# A nanobody against a Pluralibacter monooxygenase

The starting design is a 115-residue nanobody that sets all three CDR loops against helices and strands of its target, an antibiotic biosynthesis monooxygenase from Pluralibacter. All structures and binding effects here are computed, not measured.

Target: MRKNILAELTLSEETLSSITPLINELATQSRSDKGCIRYEVFKKMSSIVIIEVWVDDAALEEHKTKKHFTDLVKFIETNDVELTISELLPF

Starting nanobody: QVQLVESGGALVQPGGSLRLSCAASGFKFSIQTVRWYRQAPGKEREWVAGMDGRRGRTSYEDSVKGRFTISRDDARNTVYLQMNSLKPEDTAVYYCNVDFWGNYWGQGTQVTVSS

Structure prediction before any mutation:
């Protein structure tokens, strides 16, 4: 079953500047991860929004082992970033 | 990988207290919203309480407000549910739950409130 993820990172403009290179690398590498159907990054007001579609749970779990993913998590842990994750169901 | 392990469930008398624990690995509660749910026999699983990751704001289902308190120990990466003034209606299996690029549940811990 496909996994549809909405990830939202709420942060300041200063933190946005700091995370931008990391977000660009994350997006580029994630699109090449096995089982990635869609990986799109958007911005709204004070948030970065990521829409992800993975072919199944296994693909998503493998993605979470990659450096580009663990770098994101480390940044969130060490900076003032509010993280909200939602799994979306097909309508 | 993400794992959640609940503990602390027991048999207690009405009016008693218990503290449940949810220990996590594979992510940190300091950055992720955690939720407590419960499921009584023959009932649907229902939300009980939640705590935001960064901001630590708490919320509670109406029937437990003032009796239950969610708290967090970031050094141990553990969330607690302090349950006071327990009632027979609180009898259920209690679960912790997170969304961290996937929806994760612990195995649950049984709380029984009975004379």
């Amino acid at each position: 079953m496909r996994k549809n993820i909405l990830a939202e990172l709420t942060l300041s403009e200063e933190t946005l500047s700091s995370i931008t290179p990391l977000i660009n690398e994350l997006a580029t590498q994630s699109r090449s991860d096995k089982g990635c159907i869609r990986y799109e990054v958007f911005k709204k007001m004070s948030s970065i929004v990521i829409i992800e579609v993975w072919v199944d749970d296994a693909a998503l779990e493998e993605h979470k082992t990659k450096k580009h993913f663990t770098d994101l998590v480390k940044f969130i842990e060490t900076n003032d970033v509010e993280l909200t994750i939602s799994e979306l169901l097909p309508f | 990988q993400v794992q959640l392990v609940e503990s602390g469930g027991a048999l207690v008398q009405p009016g008693g207290s218990l503290r449940l624990s949810c220990a996590a690995s594979g992510f940190k509660f300091s950055i992720q919203t955690v939720r407590w749910y419960r499921q009584a026999p023959g009932k649907e699983r229902e939300w009980v309480a939640g705590m935001d990751g960064r901001r630590g704001r708490t919320s509670y289902e109406d029937s437990v407000k003032g009796r239950f308190t969610i708290s967090r120990d970031d050094a141990r990466n553990t969330v607690y549910l302090q349950m006071n003034s327990l009632k027979p209606e609180d009898t259920a299996v209690y679960y912790c739950n997170v969304d961290f690029w996937g929806n994760y549940w612990g195995q649950g811990t049984q709380v029984t409130v009975s004379s």

Numbering is sequential along each chain, not by antibody convention. In CDR3, Phe100 and Trp101 lie against a hydrophobic target patch that includes Phe69, Val73, Leu83 and Ile85, while Tyr104 hydrogen-bonds to target Glu61 and Lys64. CDR1 rests Lys28 and Ile31 on the target helix carrying Ile76 and Glu77. In CDR2, Arg54 hydrogen-bonds to the backbone around that helix's end, and Arg55 forms a salt bridge with target Glu82.

## The helix end and its neighbours

The first mutant, I31Y with Y104D, should bind far less tightly than the start, according to the prediction. It has no reliable pose. A tyrosine may crowd target Ile76 and Glu77, and an aspartate may repel target Glu61, but the two swaps cannot be separated.

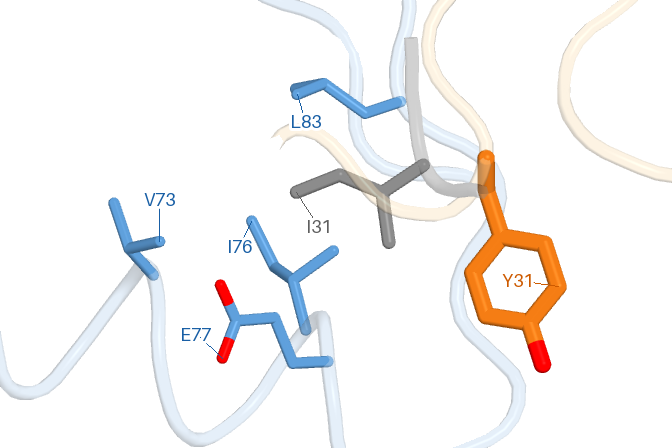
I31Y laid onto the earlier pose, with the old side chain gray, the new one orange, and target Val73, Ile76, Glu77 and Leu83 blue. Here and below, any dashes link polar atoms that lie close in one sampled model; the description keeps to bonds found in a majority of the models.

After K28H and I31K, the binder is predicted to bind much more loosely. Both original residues lean on target Glu77, and the mutant cannot be placed confidently. Moving the positive charge to position 31 may cost hydrophobic contact with target Ile76.

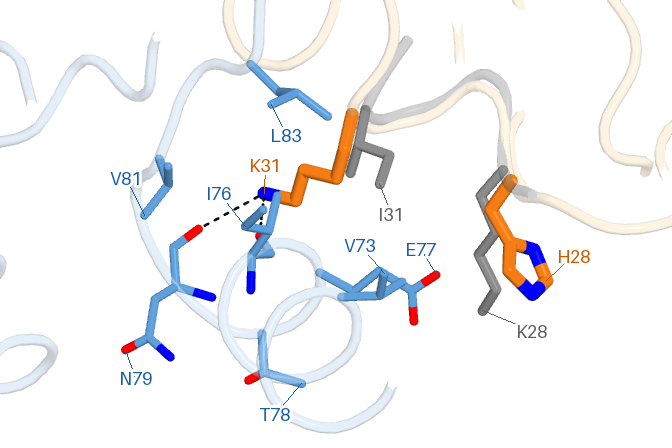
K28H and I31K, with target residues including Ile76 and Glu77.

Against the start, R54F loses heavily on predicted affinity. Arg54 donates hydrogen bonds to the backbone of target Ile76, Asn79 and Val81. A phenyl ring cannot do that, which plausibly explains why no convincing pose emerges.

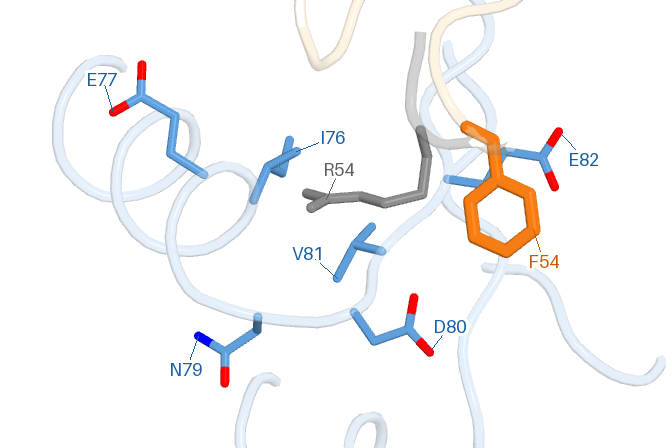
R54F laid onto the earlier pose, beside target Ile76, Asn79 and Val81.

D52T is expected to leave binding about as it is. Asp52 sits near the like charge of target Glu82, which threonine only grazes. Removing that apparent repulsion brings no clear benefit, so the starting design stays.

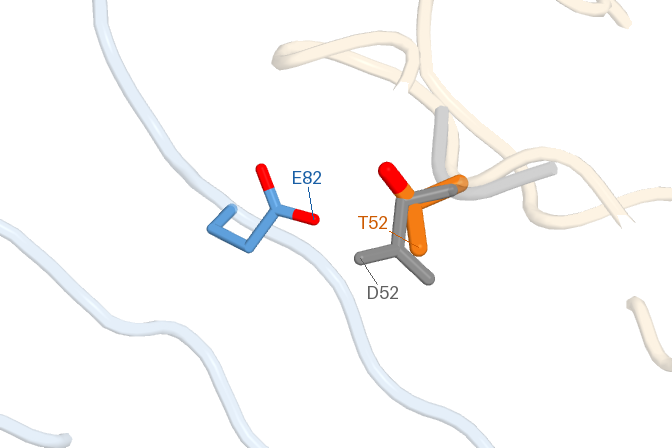
D52T beside target Glu82.

## The hydrophobic patch

With F100W, the modelled complex seems more tightly bound, and this becomes the best design so far. Tryptophan keeps the backbone hydrogen bond to target Lys64 and the contacts with Phe69, Val73 and Leu83, and now reaches Ile85. The larger ring probably covers the patch better, although binder Trp101 loses touch with target Ala7.

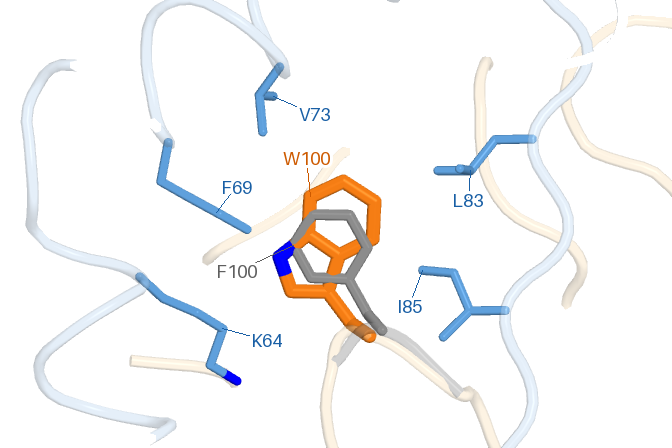
F100W among target Lys64, Phe69, Val73, Leu83 and Ile85.

## The acidic rim

On this new background, D52T probably binds less strongly in the model and is dropped. Neither residue holds a steady contact with the target. Elsewhere, binder Lys28 gains a salt bridge to Glu77 and contact with Val73, and binder Asn103 gains a backbone hydrogen bond to Glu87, so the contacts do not explain the loss.

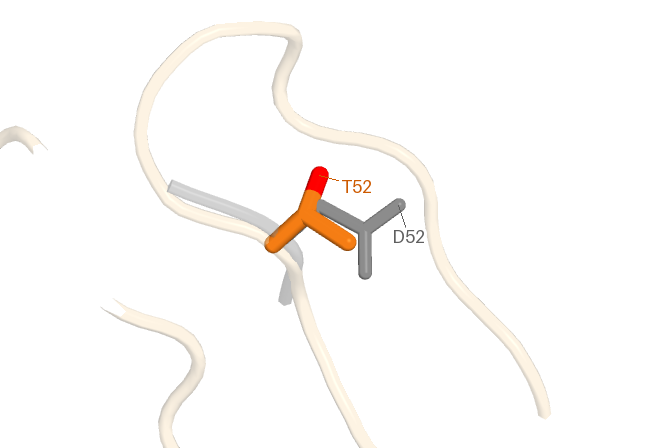
D52T, with no target residue near enough to draw.

The K28T mutant should, by prediction, bind less tightly than the best design so far. Lysine lies against target Glu77, whereas threonine hydrogen-bonds to it. A long, positive side chain may suit this acidic spot better than a short, neutral one.

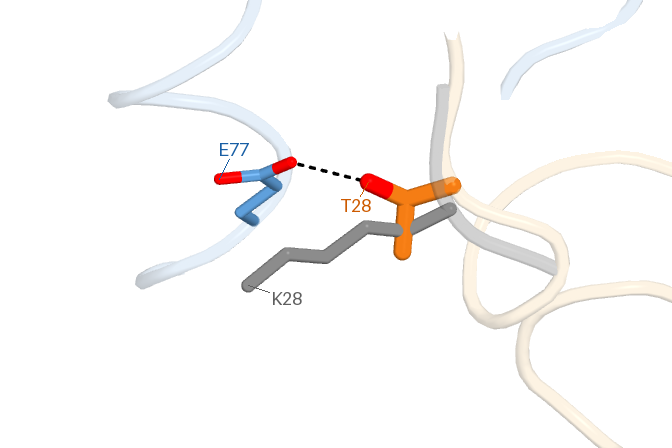
K28T beside target Glu77.

After K28L and D52T together, predicted binding is looser. Leucine extends the contact from target Glu77 to Val73 and Ile76, binder Ile31 trades Glu77 for Leu83, and position 52 still has no lasting partner. The added hydrophobic contact may not repay the lost charge, though D52T is already unfavorable alone here.

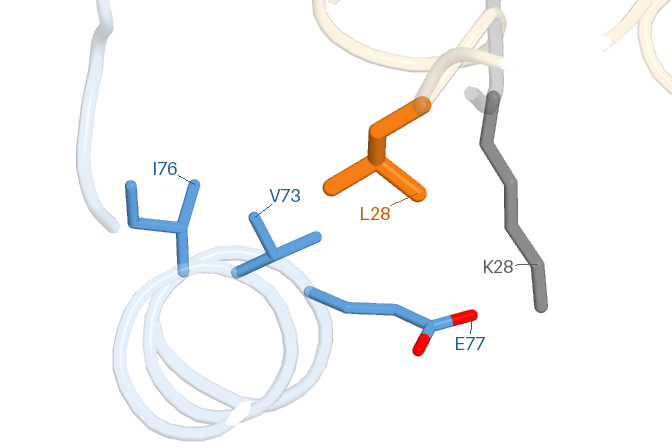
K28L against target Val73, Ile76 and Glu77.

Against the best design so far, K28L with N103S loses on computed affinity. Leu28 meets target Val73 and Glu77, binder Ile31 loses Glu77, and Ser103 brushes target Glu87, where asparagine had no steady contact. Losing Lys28 is again a plausible cause.

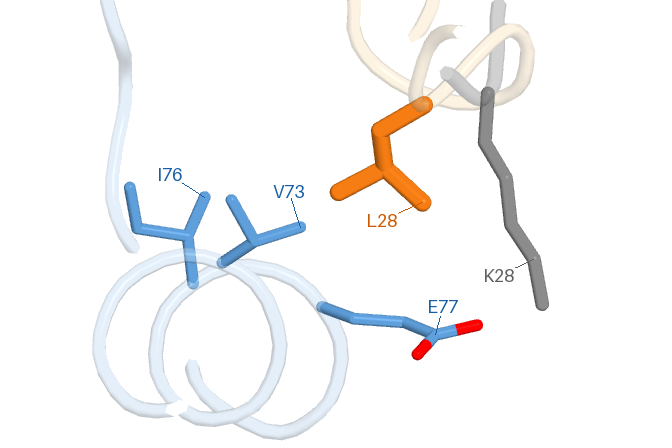
K28L with target Val73, Ile76 and Glu77.

R54D with D99K is expected to weaken binding greatly. The mutant has no dependable pose. Aspartate cannot replace arginine's hydrogen bonds to the target backbone, and it brings negative charge near target Asp80 and Glu82. Binder Asp99 only skims target Ile85, but its swap may contribute too.

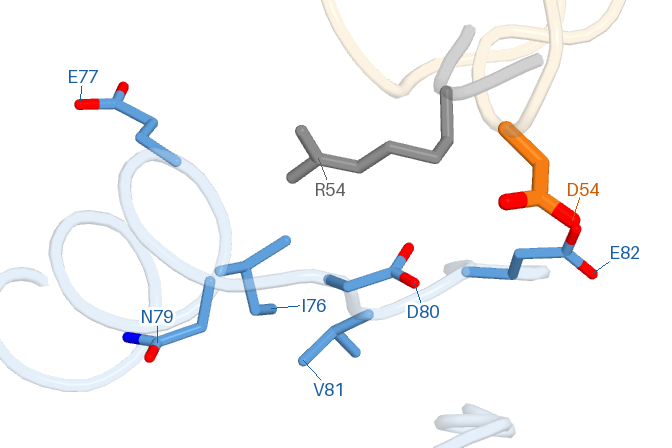
R54D laid onto the earlier pose, near target Ile76, Asn79, Asp80, Val81 and Glu82.

With I31D and R57L, the predicted complex seems far more loosely bound. Its geometry is uncertain, but aspartate would put a charge against target Ile76 and beside Glu77, where isoleucine supplies a nonpolar surface. That looks the likelier cause, since binder Arg57 hardly reaches target Glu82, though neither swap is tested alone.

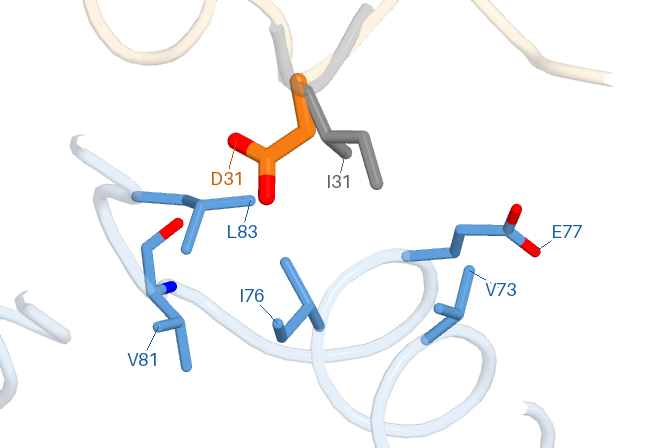
I31D laid onto the earlier pose, near target Ile76, Glu77 and Leu83.

## CDR3 and its surroundings

The mutant combining I31V, W100I and Y104N probably binds much less strongly, the model suggests. No trustworthy pose is found. Every swap shortens a contacting side chain, so I suspect thinner packing on the helix and hydrophobic patch, along with lost hydrogen bonds to target Glu61 and Lys64.

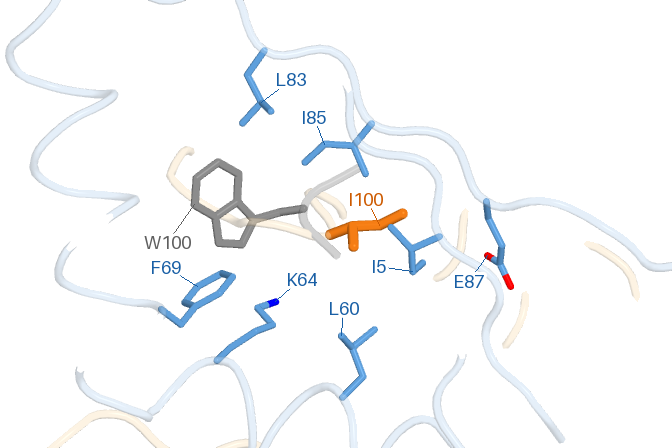
W100I, with target residues including Lys64, Phe69, Leu83 and Ile85.

A mutant carrying R55T, W100L and G102D should bind far less tightly, as modelled. It cannot be positioned with confidence. The swaps remove the arginine that pairs with target Glu82, shrink the side chain on the patch, and add a charge where glycine just meets target Ile5 and Leu60. Any of these could matter.

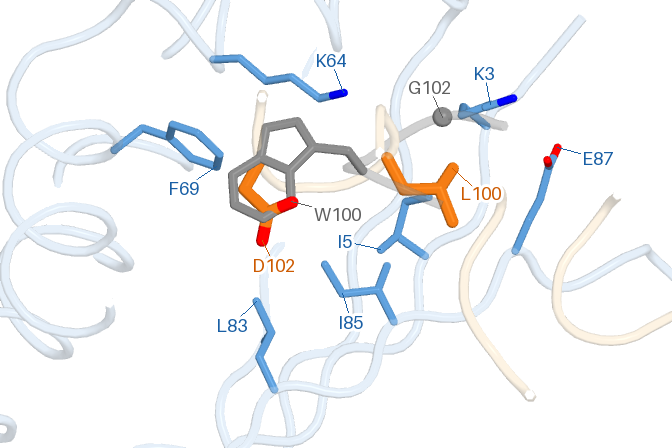
W100L and G102D, with target residues including Ile5, Lys64, Phe69 and Leu83.

After D52N, R55T and W100L, the binder is predicted to hold much more loosely. The pose is again unresolved, this time with Gly102 intact. Since Asp52 has no steady target contact, suspicion falls on the shared loss of the Arg55 salt bridge and the Trp100 ring.

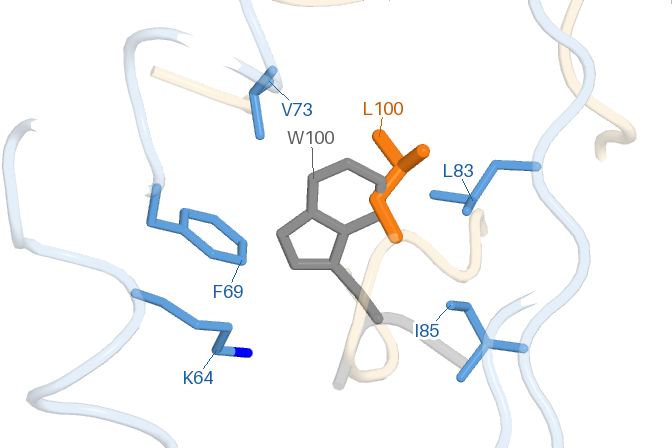
W100L among target Lys64, Phe69, Val73, Leu83 and Ile85.

Against the best design so far, still the F100W mutant, K28R with G102L loses on predicted affinity. Arginine rests on target Glu77 as lysine does. Leu102 reaches target Lys3, Asp57, Leu60 and Glu61, but binder Trp101 loses its backbone hydrogen bond to Lys64 and its contact with Leu72. Bulk in place of glycine may dislodge this well-anchored neighbour.

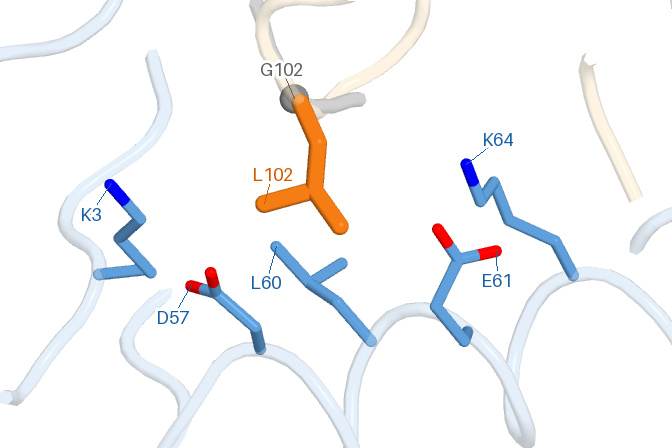
G102L among target Lys3, Asp57, Leu60, Glu61 and Lys64.

## Along the strand from Glu82 to Glu87

F29V, D52T and N103S together are expected to improve binding, and all three join F100W in the best design so far. None of the old residues contacts the target steadily. Val29 does not either, while Thr52 and Ser103 merely graze target Glu82 and Glu87, respectively. These contacts do not explain the gain. D52T alone is unfavorable on the same background, so the combination may alter how the loops sit.

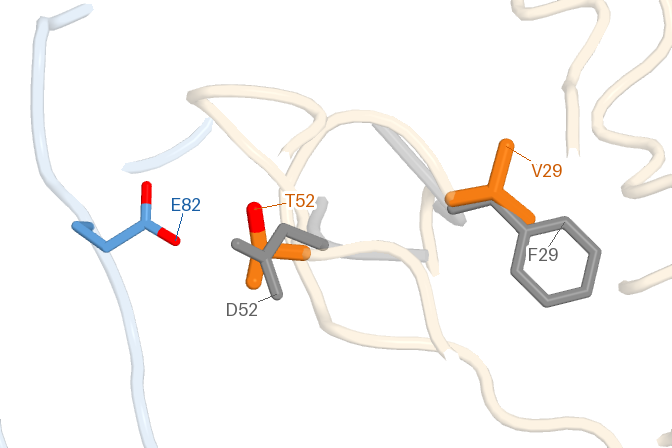
D52T and F29V, with target Glu82.

With G53Y and R55Y, the modelled complex seems much more loosely bound. Where glycine scarcely meets target Glu82, Tyr53 lies against Val81 and Glu82 and hydrogen-bonds to their backbone. However, binder Arg55, by now paired with target Asp80, gives way to a tyrosine that makes only glancing contact. Losing that salt bridge may outweigh the gains, even though binder Arg54 picks up Asp80, or the loop may need its glycine.

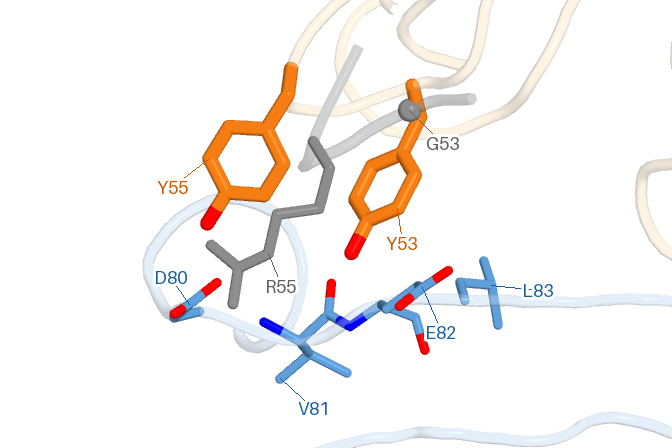
G53Y and R55Y beside target Asp80, Val81, Glu82 and Leu83.

The mutant with Q32I and R54K probably binds more strongly in the model, and both swaps are kept. Gln32 contacts target Leu83, and isoleucine adds Ile85. Lys54 retains arginine's hydrogen bonds to the backbone of target Ile76 and Asn79, adds that of Glu77, and makes a backbone hydrogen bond to Glu82. Binder Arg55 also settles against Glu82. Better hydrophobic cover and a better fit at the helix end are both plausible, but neither is isolated.

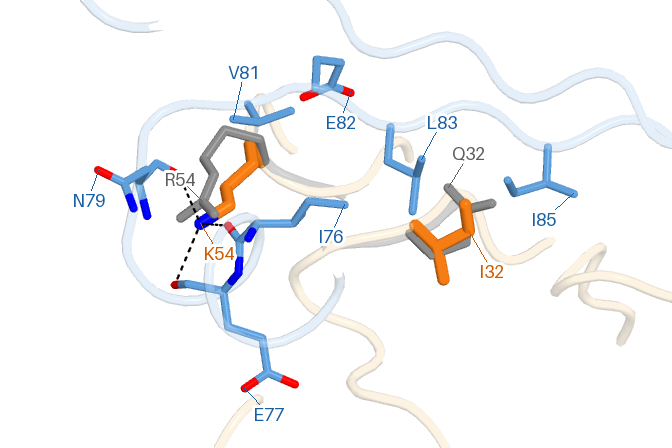
Q32I and R54K, with target residues including Ile76, Glu77, Asn79, Glu82, Leu83 and Ile85.

## The interface as a whole

The best design overall carries F29V, Q32I, D52T, R54K, F100W and N103S. It has a confidently modelled interface and is predicted to bind far better than the start.

Final nanobody: QVQLVESGGALVQPGGSLRLSCAASGFKVSIITVRWYRQAPGKEREWVAGMTGKRGRTSYEDSVKGRFTISRDDARNTVYLQMNSLKPEDTAVYYCNVDWWGSYWGQGTQVTVSS

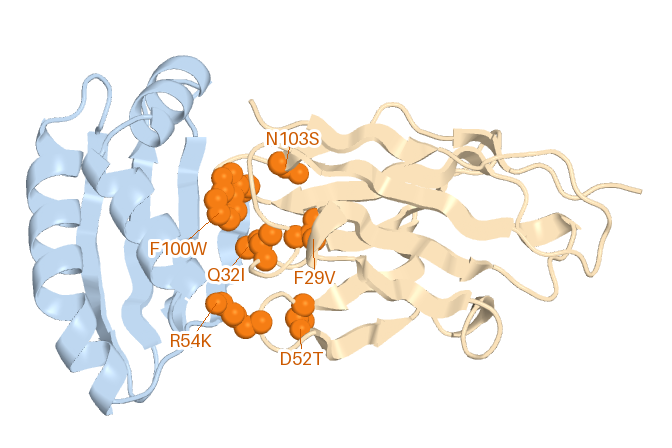
The final complex, with the target pale blue, the binder pale orange, and side chains that differ from the start as orange spheres.

The predictions favor large aromatics on the target's hydrophobic patch: binder Trp100, the only swap that helps when tested alone, and Trp101, which also hydrogen-bonds to target Glu52. Binder Ile31 and Ile32 extend the nonpolar cover, and Tyr104 supplies hydrogen bonds to target Glu61 and Lys64.

Along the acidic rim, they favor long, positive binder side chains: Lys28 by target Glu77, Lys54 or Arg54 at the helix end, and Arg55 by target Asp80 and Glu82. Binder Val29, Thr52 and Ser103 are supported only as a set.

They disfavor a phenyl ring at binder position 54 and, mostly on evidence from combined swaps, neutral residues at 28 or 55, an acid at 54, charge or extra bulk at 31, smaller side chains at 100 or 104, and replacing Gly53 or Gly102. Extra contacts seem worth having only when the aromatic core and positive rim stay intact.